The target is an antibiotic biosynthesis monooxygenase from a Polyangiaceae bacterium.

Target sequence: MIEIQVVAKFAIKDGNLDEFKRVANEAMAIVREKEAGTLAYDWYFDDENTTCVVIQRYSSPAALLHHIRHVSGHLAELSKLASRSIEVYGIIPPELAEIIAPFGAKIFVPQLWLERQAV

Starting nanobody, numbered sequentially along the chain: DVQLVESGGGSVQAGGSLRLSCAASGRTLSNFLVAWFRQAPGKEREFVVAIFPKYRDPSYADSVKGRFTISVDNAKDTVYLQMNSLKPEDTAVYYCAAYDLDSDSLSGFGYWGLGTQVTVSS

Structure prediction before any mutation:
Amino acid sequence: MIEIQVVAKFAIKDGNLDEFKRVANEAMAIVREKEAGTLAYDWYFDDENTTCVVIQRYSSPAALLHHIRHVSGHLAELSKLASRSIEVYGIIPPELAEIIAPFGAKIFVPQLWLERQAV
Amino acid sequence: DVQLVESGGGSVQAGGSLRLSCAASGRTLSNFLVAWFRQAPGKEREFVVAIFPKYRDPSYADSVKGRFTISVDNAKDTVYLQMNSLKPEDTAVYYCAAYDLDSDSLSGFGYWGLGTQVTVSS
Repeated sequence: MIEIQVVAKFAIKDGNLDEFKRVANEAMAIVREKEAGTLAYDWYFDDENTTCVVIQRYSSPAALLHHIRHVSGHLAELSKLASRSIEVYGIIPPELAEIIAPFGAKIFVPQLWLERQAV
Repeated sequence: DVQLVESGGGSVQAGGSLRLSCAASGRTLSNFLVAWFRQAPGKEREFVVAIFPKYRDPSYADSVKGRFTISVDNAKDTVYLQMNSLKPEDTAVYYCAAYDLDSDSLSGFGYWGLGTQVTVSS
């Protein structure tokens, strides 16, 4: 398994929703323009617009690093607007794990998975 | 290339404080992710804290949150680690490391200092 999945959850601080959405739209524009290796970058809000979940898939560990390089400033802005938790799913080389640790990422390795043939 | 020199290590009693410095030369820190790691004898290297100097965006390991504070003086290309409420478990060699954000390297942090010893006695 070479793909990396990431789930980021943001608890948006009171009064910050509009700025949060602006930063999110800027990050999305960068992904659309520059990141063929970002296979999913899907932003979900709850009914109250207080929690945002971002569901992400990257074609490889390198694609994840390219994304981080492109949006490191946006991630810093979001960290001022919301508290966050980040979960990373996949096989991450130990050296790469050290690079993503500063983002507070918890890493989950595959144990069981379902494979289905396309029909 | 960038060279990193740590300073400020020493011995203190539990509950004490120390301030570590990591001075960079050769290149500015604005293009790097800078981190502190520590290693106690016989243990694996452990992440402590990191910062993006350009954005002043720090992230701390759970074991040091609330006790350690990282800061940056971009004019001096120096990163500081204020360590308060020190515990014997904080005893280790502390290393400053840098990752070049413009690199495509998957090989981890590419630049390391030689380390500075911190010893916390009971």

All structures and effects on binding described here were computed, and none has been checked by experiment.

The first design carried Leu106Phe, in the nanobody's CDR3, and was a poorer predicted binder than the starting sequence. Leu106 had rested against the target's Pro61, Ala62 and Leu65. With phenylalanine there, the complex could not be modelled reliably. A rigid ring may have been too bulky for that surface, and the starting nanobody remained the parent sequence.

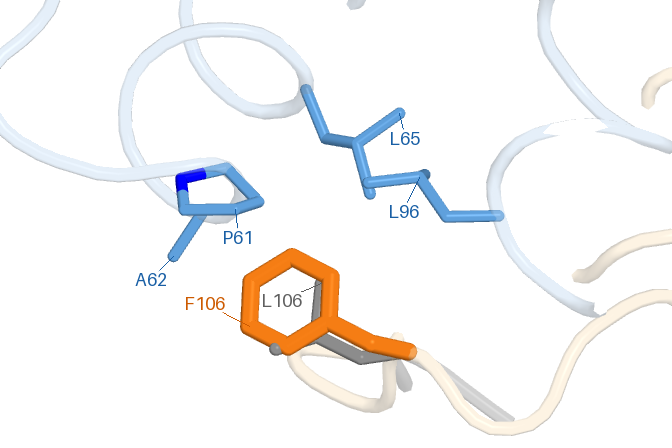
Leu106Phe beside target Pro61, Ala62, Leu65 and Leu96, with the old side chain gray, the new one orange and the target's residues blue. Here and below, any dashes link polar atoms that lie close in one sampled model; only those that persist from model to model count as bonds in the text.

With Ser59Asp, in CDR2, the modelled interface deteriorated. Ser59 had lain against the target's Pro102 and formed a hydrogen bond to its backbone, whereas the variant had no dependable binding position. A serine hydroxyl can donate a hydrogen bond to a backbone carbonyl and a charged aspartate cannot, which may explain the loss. Serine was retained.

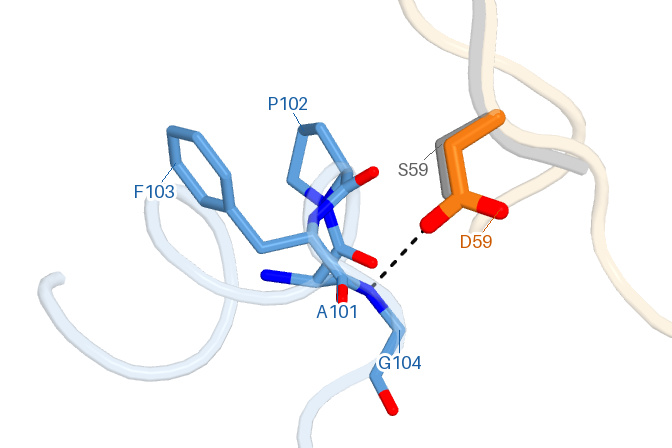
Ser59Asp with target Ala101, Pro102, Phe103 and Gly104.

Tyr99Phe, in CDR3, gave a much better predicted binder. The tyrosine had contacted only the target's Ile99, but the phenylalanine also reached Leu65 and Arg69. Removing the hydroxyl probably let the ring settle among nonpolar groups without burying a polar atom. The surroundings adjusted too: binder Asp100 and Ser105 gained backbone hydrogen bonds with target Arg69, and binder Trp112 met target Glu98. Meanwhile the binder's Asp104 lost its salt bridge to Arg69, its Leu33 drew back from Pro102, and its Leu106 left Leu65. This design became the parent sequence.

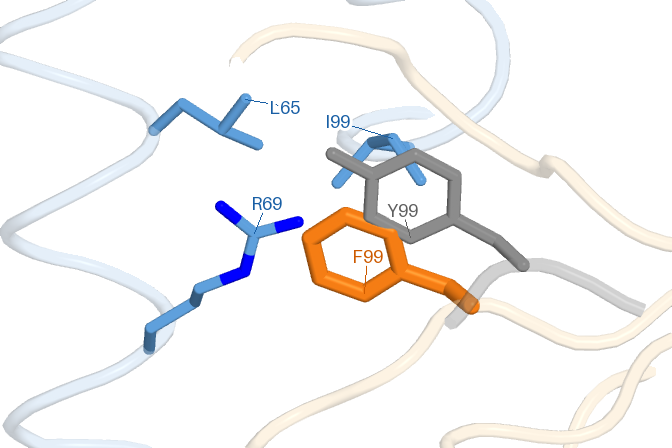
Tyr99Phe with target Leu65, Arg69 and Ile99.

The design with Tyr55Gln, in CDR2, was a poorer predicted binder than that parent sequence. Tyr55 had covered the target's Gly73 and Ala76, whose minimal side chains leave a flat stretch of helix well suited to an aromatic ring. Glutamine kept the Ala76 contact and made a backbone hydrogen bond with target Lys80, and binder Leu33 returned to Pro102. These gains apparently did not make up for uncovering Gly73, so tyrosine stayed.

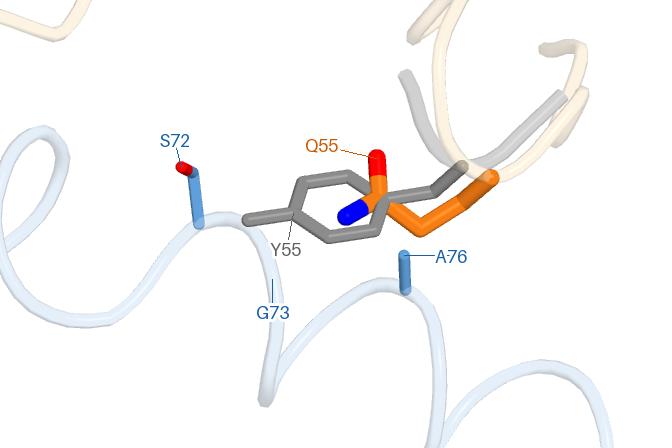
Tyr55Gln with target Ser72, Gly73 and Ala76.

Leu33Asp, in CDR1, made the modelled interface deteriorate sharply. Leu33 had only grazed the target's Ile99 and Pro102, yet its replacement left the nanobody's placement uncertain. Even a loosely fitting residue can occupy a nonpolar environment, where a carboxylate would probably give up water without finding a partner. The edit was dropped.

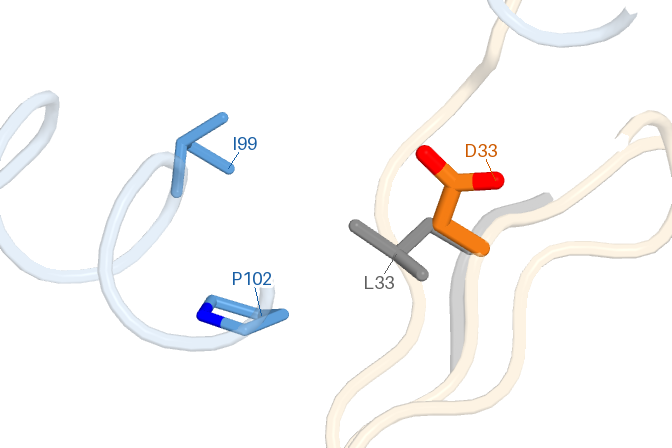
Leu33Asp, overlaid on the parent sequence's pose, with target Ile99 and Pro102.

Phe99Met produced a far poorer predicted binder. Phe99 had spanned the target's Leu65, Arg69 and Ile99, and no trustworthy complex emerged with methionine in its place. Methionine is also hydrophobic, but it is narrow and flexible. Taken with the tyrosine result, this suggested that the site favored a flat, rigid, wholly nonpolar ring. Phe99 was kept.

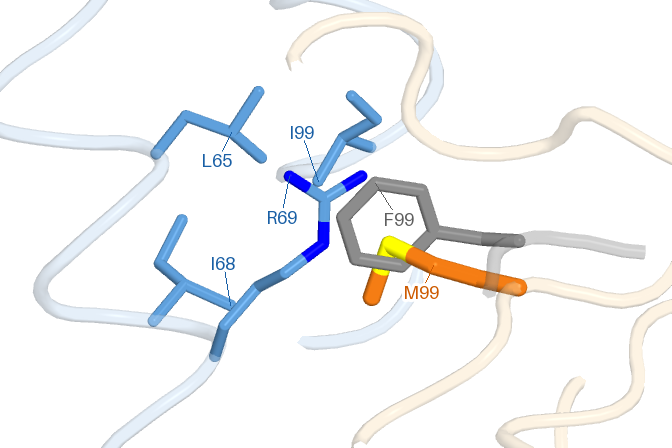
Phe99Met with target Leu65, Ile68, Arg69 and Ile99.

When Gly108Val was introduced into CDR3, the modelled interface deteriorated severely. Gly108 had made only glancing contact with the target's Glu95 and Ile99, and the valine variant could not be positioned with confidence. There may have been no room for a branched side chain, or the loop may have needed backbone angles that glycine adopts easily. The contacts could not distinguish these explanations, and the parent sequence was unchanged.

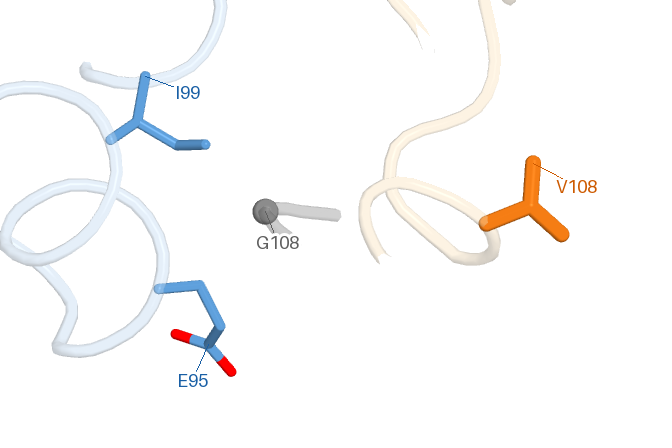
Gly108Val, overlaid on the parent sequence's pose, with target Glu95 and Ile99.

The next design combined Leu33Met in CDR1 with Phe52Ile in CDR2, and it was a better predicted binder. Met33 sat firmly against the target's Ile99 and Pro102, which leucine had only skimmed, plausibly because its longer, unbranched chain could extend to them while remaining nonpolar. Ile52 moved the other way, just brushing target Ser72 where phenylalanine had engaged both Ser72 and Phe103. The contacts pointed toward methionine, although this design alone could not separate the two edits. Both entered the parent sequence.

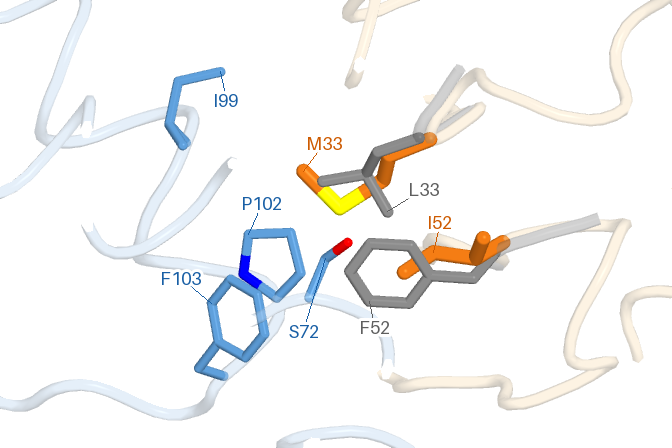
Leu33Met and Phe52Ile with target Ser72, Ile99, Pro102 and Phe103.

The modelled interface improved with Leu106Thr. In the parent sequence, Leu106 lay against the target's Ala62 and His66. Threonine exchanged those contacts for hydrogen bonding to target Arg69, involving both backbone and side chain, while binder Ser105 lost its backbone bond to that arginine. Since phenylalanine had fared worse than leucine here, the position seemed to suit a small polar residue able to pair with Arg69 more than a large hydrophobic one. Thr106 was carried forward.

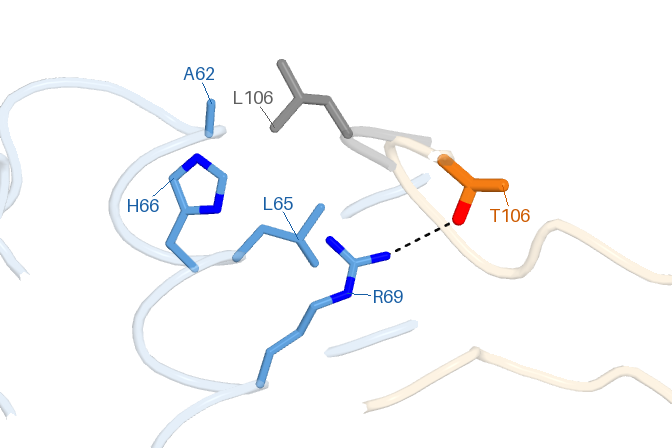
Leu106Thr with target Ala62, Leu65, His66 and Arg69.

Asp100Lys and Leu101Phe, made together in CDR3, yielded a much poorer predicted binder. Asp100 had formed a backbone hydrogen bond with the target's Arg69, and Leu101 had leaned on its Ser72. The double variant had no reliable modelled pose. Lysine may have been repelled by the arginine, or phenylalanine may have crowded the helix, but neither edit was tested alone. Both were discarded.

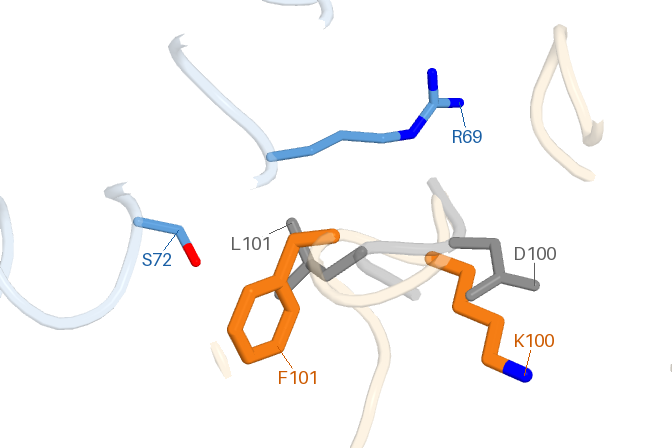
Asp100Lys and Leu101Phe, overlaid on the parent sequence's pose, with target Arg69 and Ser72.

Asp104Glu, also in CDR3, left the modelled interface about as good as before. In this parent sequence, Asp104 touched the target's His66 and once again had a salt bridge to Arg69. The longer glutamate stayed against His66 and formed a hydrogen bond to it, but gave up the salt bridge. One polar interaction seemed to offset the other, and aspartate was retained.

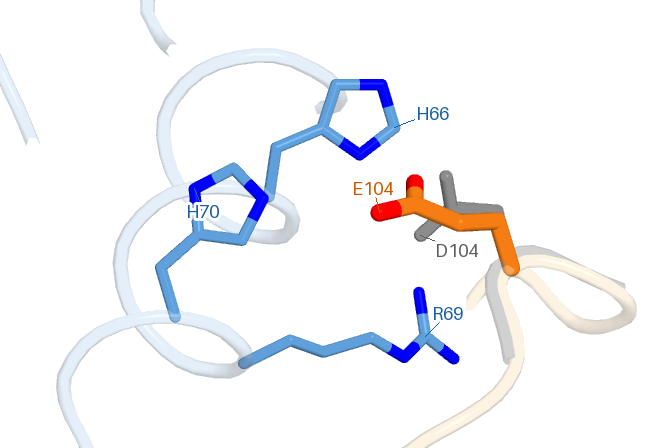
Asp104Glu with target His66, Arg69 and His70.

With Ser59Thr in CDR2 and Phe109Ile in CDR3, the modelled interface deteriorated greatly. Thr59 still touched the target's Pro102 but lacked serine's hydrogen bond to the backbone. Phe109 had covered target Glu98 and Ile99, whereas Ile109 contacted Glu95 and made a backbone hydrogen bond with it. The whole nanobody shifted: its Phe99 left Leu65 and Arg69 for Glu98, and its Phe47 lost Ala101. New contacts from binder Tyr55 to Ser72 and from binder Leu101 to Ile99 evidently did not compensate. Either edit could have caused the displacement, and neither was kept.

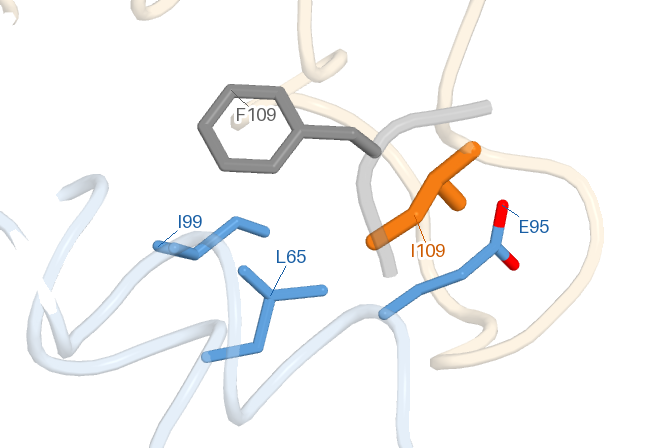
Phe109Ile with target Leu65, Glu95 and Ile99, the earlier binder superimposed on the new pose.

Tyr55Asn resulted in a poorer predicted binder. The short amide only skirted the target's Gly73, Ala76 and Lys80, where tyrosine had lain across the first two. Binder Ile52 gained contact with Ser72 and binder Asp57 with Lys80, while Leu101 came away from Ser72. As with glutamine, the likely cost was the loss of a broad ring over the flat helix surface. The parent sequence kept Tyr55.

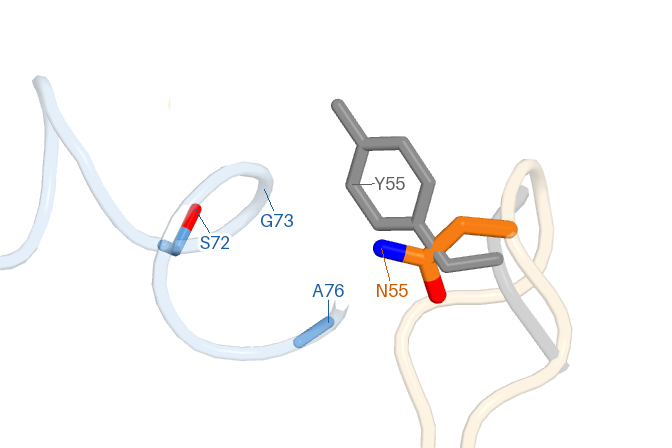
Tyr55Asn with target Ser72, Gly73 and Ala76.

The reversion Ile52Phe was neither a clearly better nor a clearly poorer predicted binder. Phenylalanine restored the contacts with the target's Ser72 and Phe103 that isoleucine had largely forfeited, but the extra contact brought no evident benefit. This suggested that Leu33Met had supplied the gain in the earlier paired design. Ile52 remained in the parent sequence.

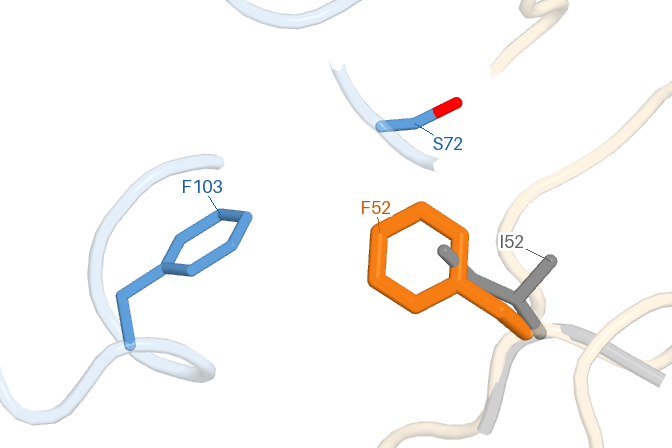
Ile52Phe with target Ser72 and Phe103.

Tyr55Arg made the nanobody a far poorer predicted binder. Arginine kept contact with the target's Gly73 and formed a salt bridge with Glu77, but it lost Ala76. Binder Met33 also separated from target Ile99, and binder Leu101 from Ser72. An exposed salt bridge competes with water and was probably worth less than the packing surrendered. The edit was rejected.

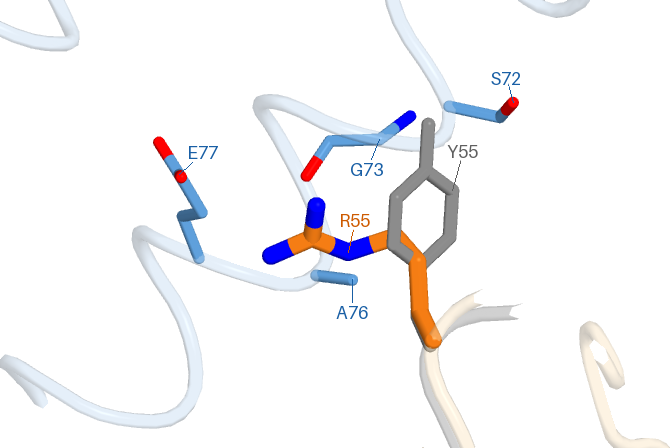
Tyr55Arg with target Ser72, Gly73, Ala76 and Glu77.

The best design overall carried Leu33Met, Phe52Ile, Tyr99Phe and Leu106Thr. It was a much better predicted binder than the starting nanobody, and its interface was modelled with confidence.

Final sequence: DVQLVESGGGSVQAGGSLRLSCAASGRTLSNFMVAWFRQAPGKEREFVVAIIPKYRDPSYADSVKGRFTISVDNAKDTVYLQMNSLKPEDTAVYYCAAFDLDSDSTSGFGYWGLGTQVTVSS

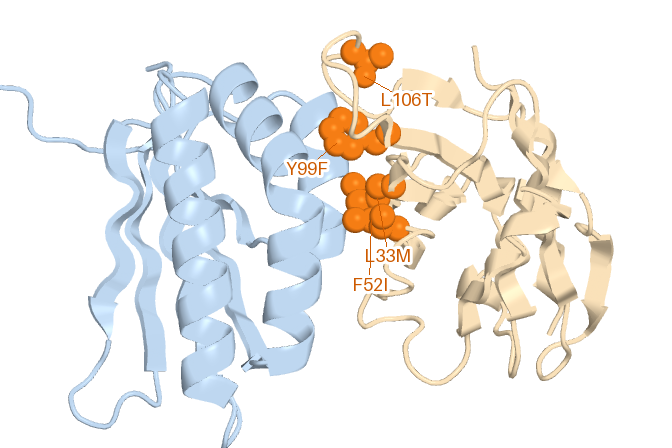
The final complex, with the target pale blue, the binder pale orange and the side chains that differ from the start as orange spheres.

For this target, the predictions favored nonpolar coverage of Leu65, Ile99 and Pro102. In the binder, that meant phenylalanine at 99, methionine at 33 and retention of Phe109, with framework Phe47 and CDR2 Ala50 also meeting Pro102. Target Arg69 was the main polar anchor, engaged by binder Asp100, Ser103, Asp104 and Thr106, with a small hydroxyl side chain favored at 106. Target Glu98 was held by binder Phe37, Phe109 and Trp112 and a salt bridge from Arg45, although the framework residues were never varied.

The predictions also favored Tyr55 over the target's flat Gly73 and Ala76 patch, Ser59 at the Pro102 backbone, and glycine at binder position 108. Position 52 accepted isoleucine or phenylalanine, and 104 either acid. They disfavored aspartate at 33 or 59, methionine or tyrosine at 99, phenylalanine at 106, valine at 108, and trading the ring at 55 for an amide or arginine. The pairs Asp100Lys with Leu101Phe and Ser59Thr with Phe109Ile were likewise unfavorable in the models.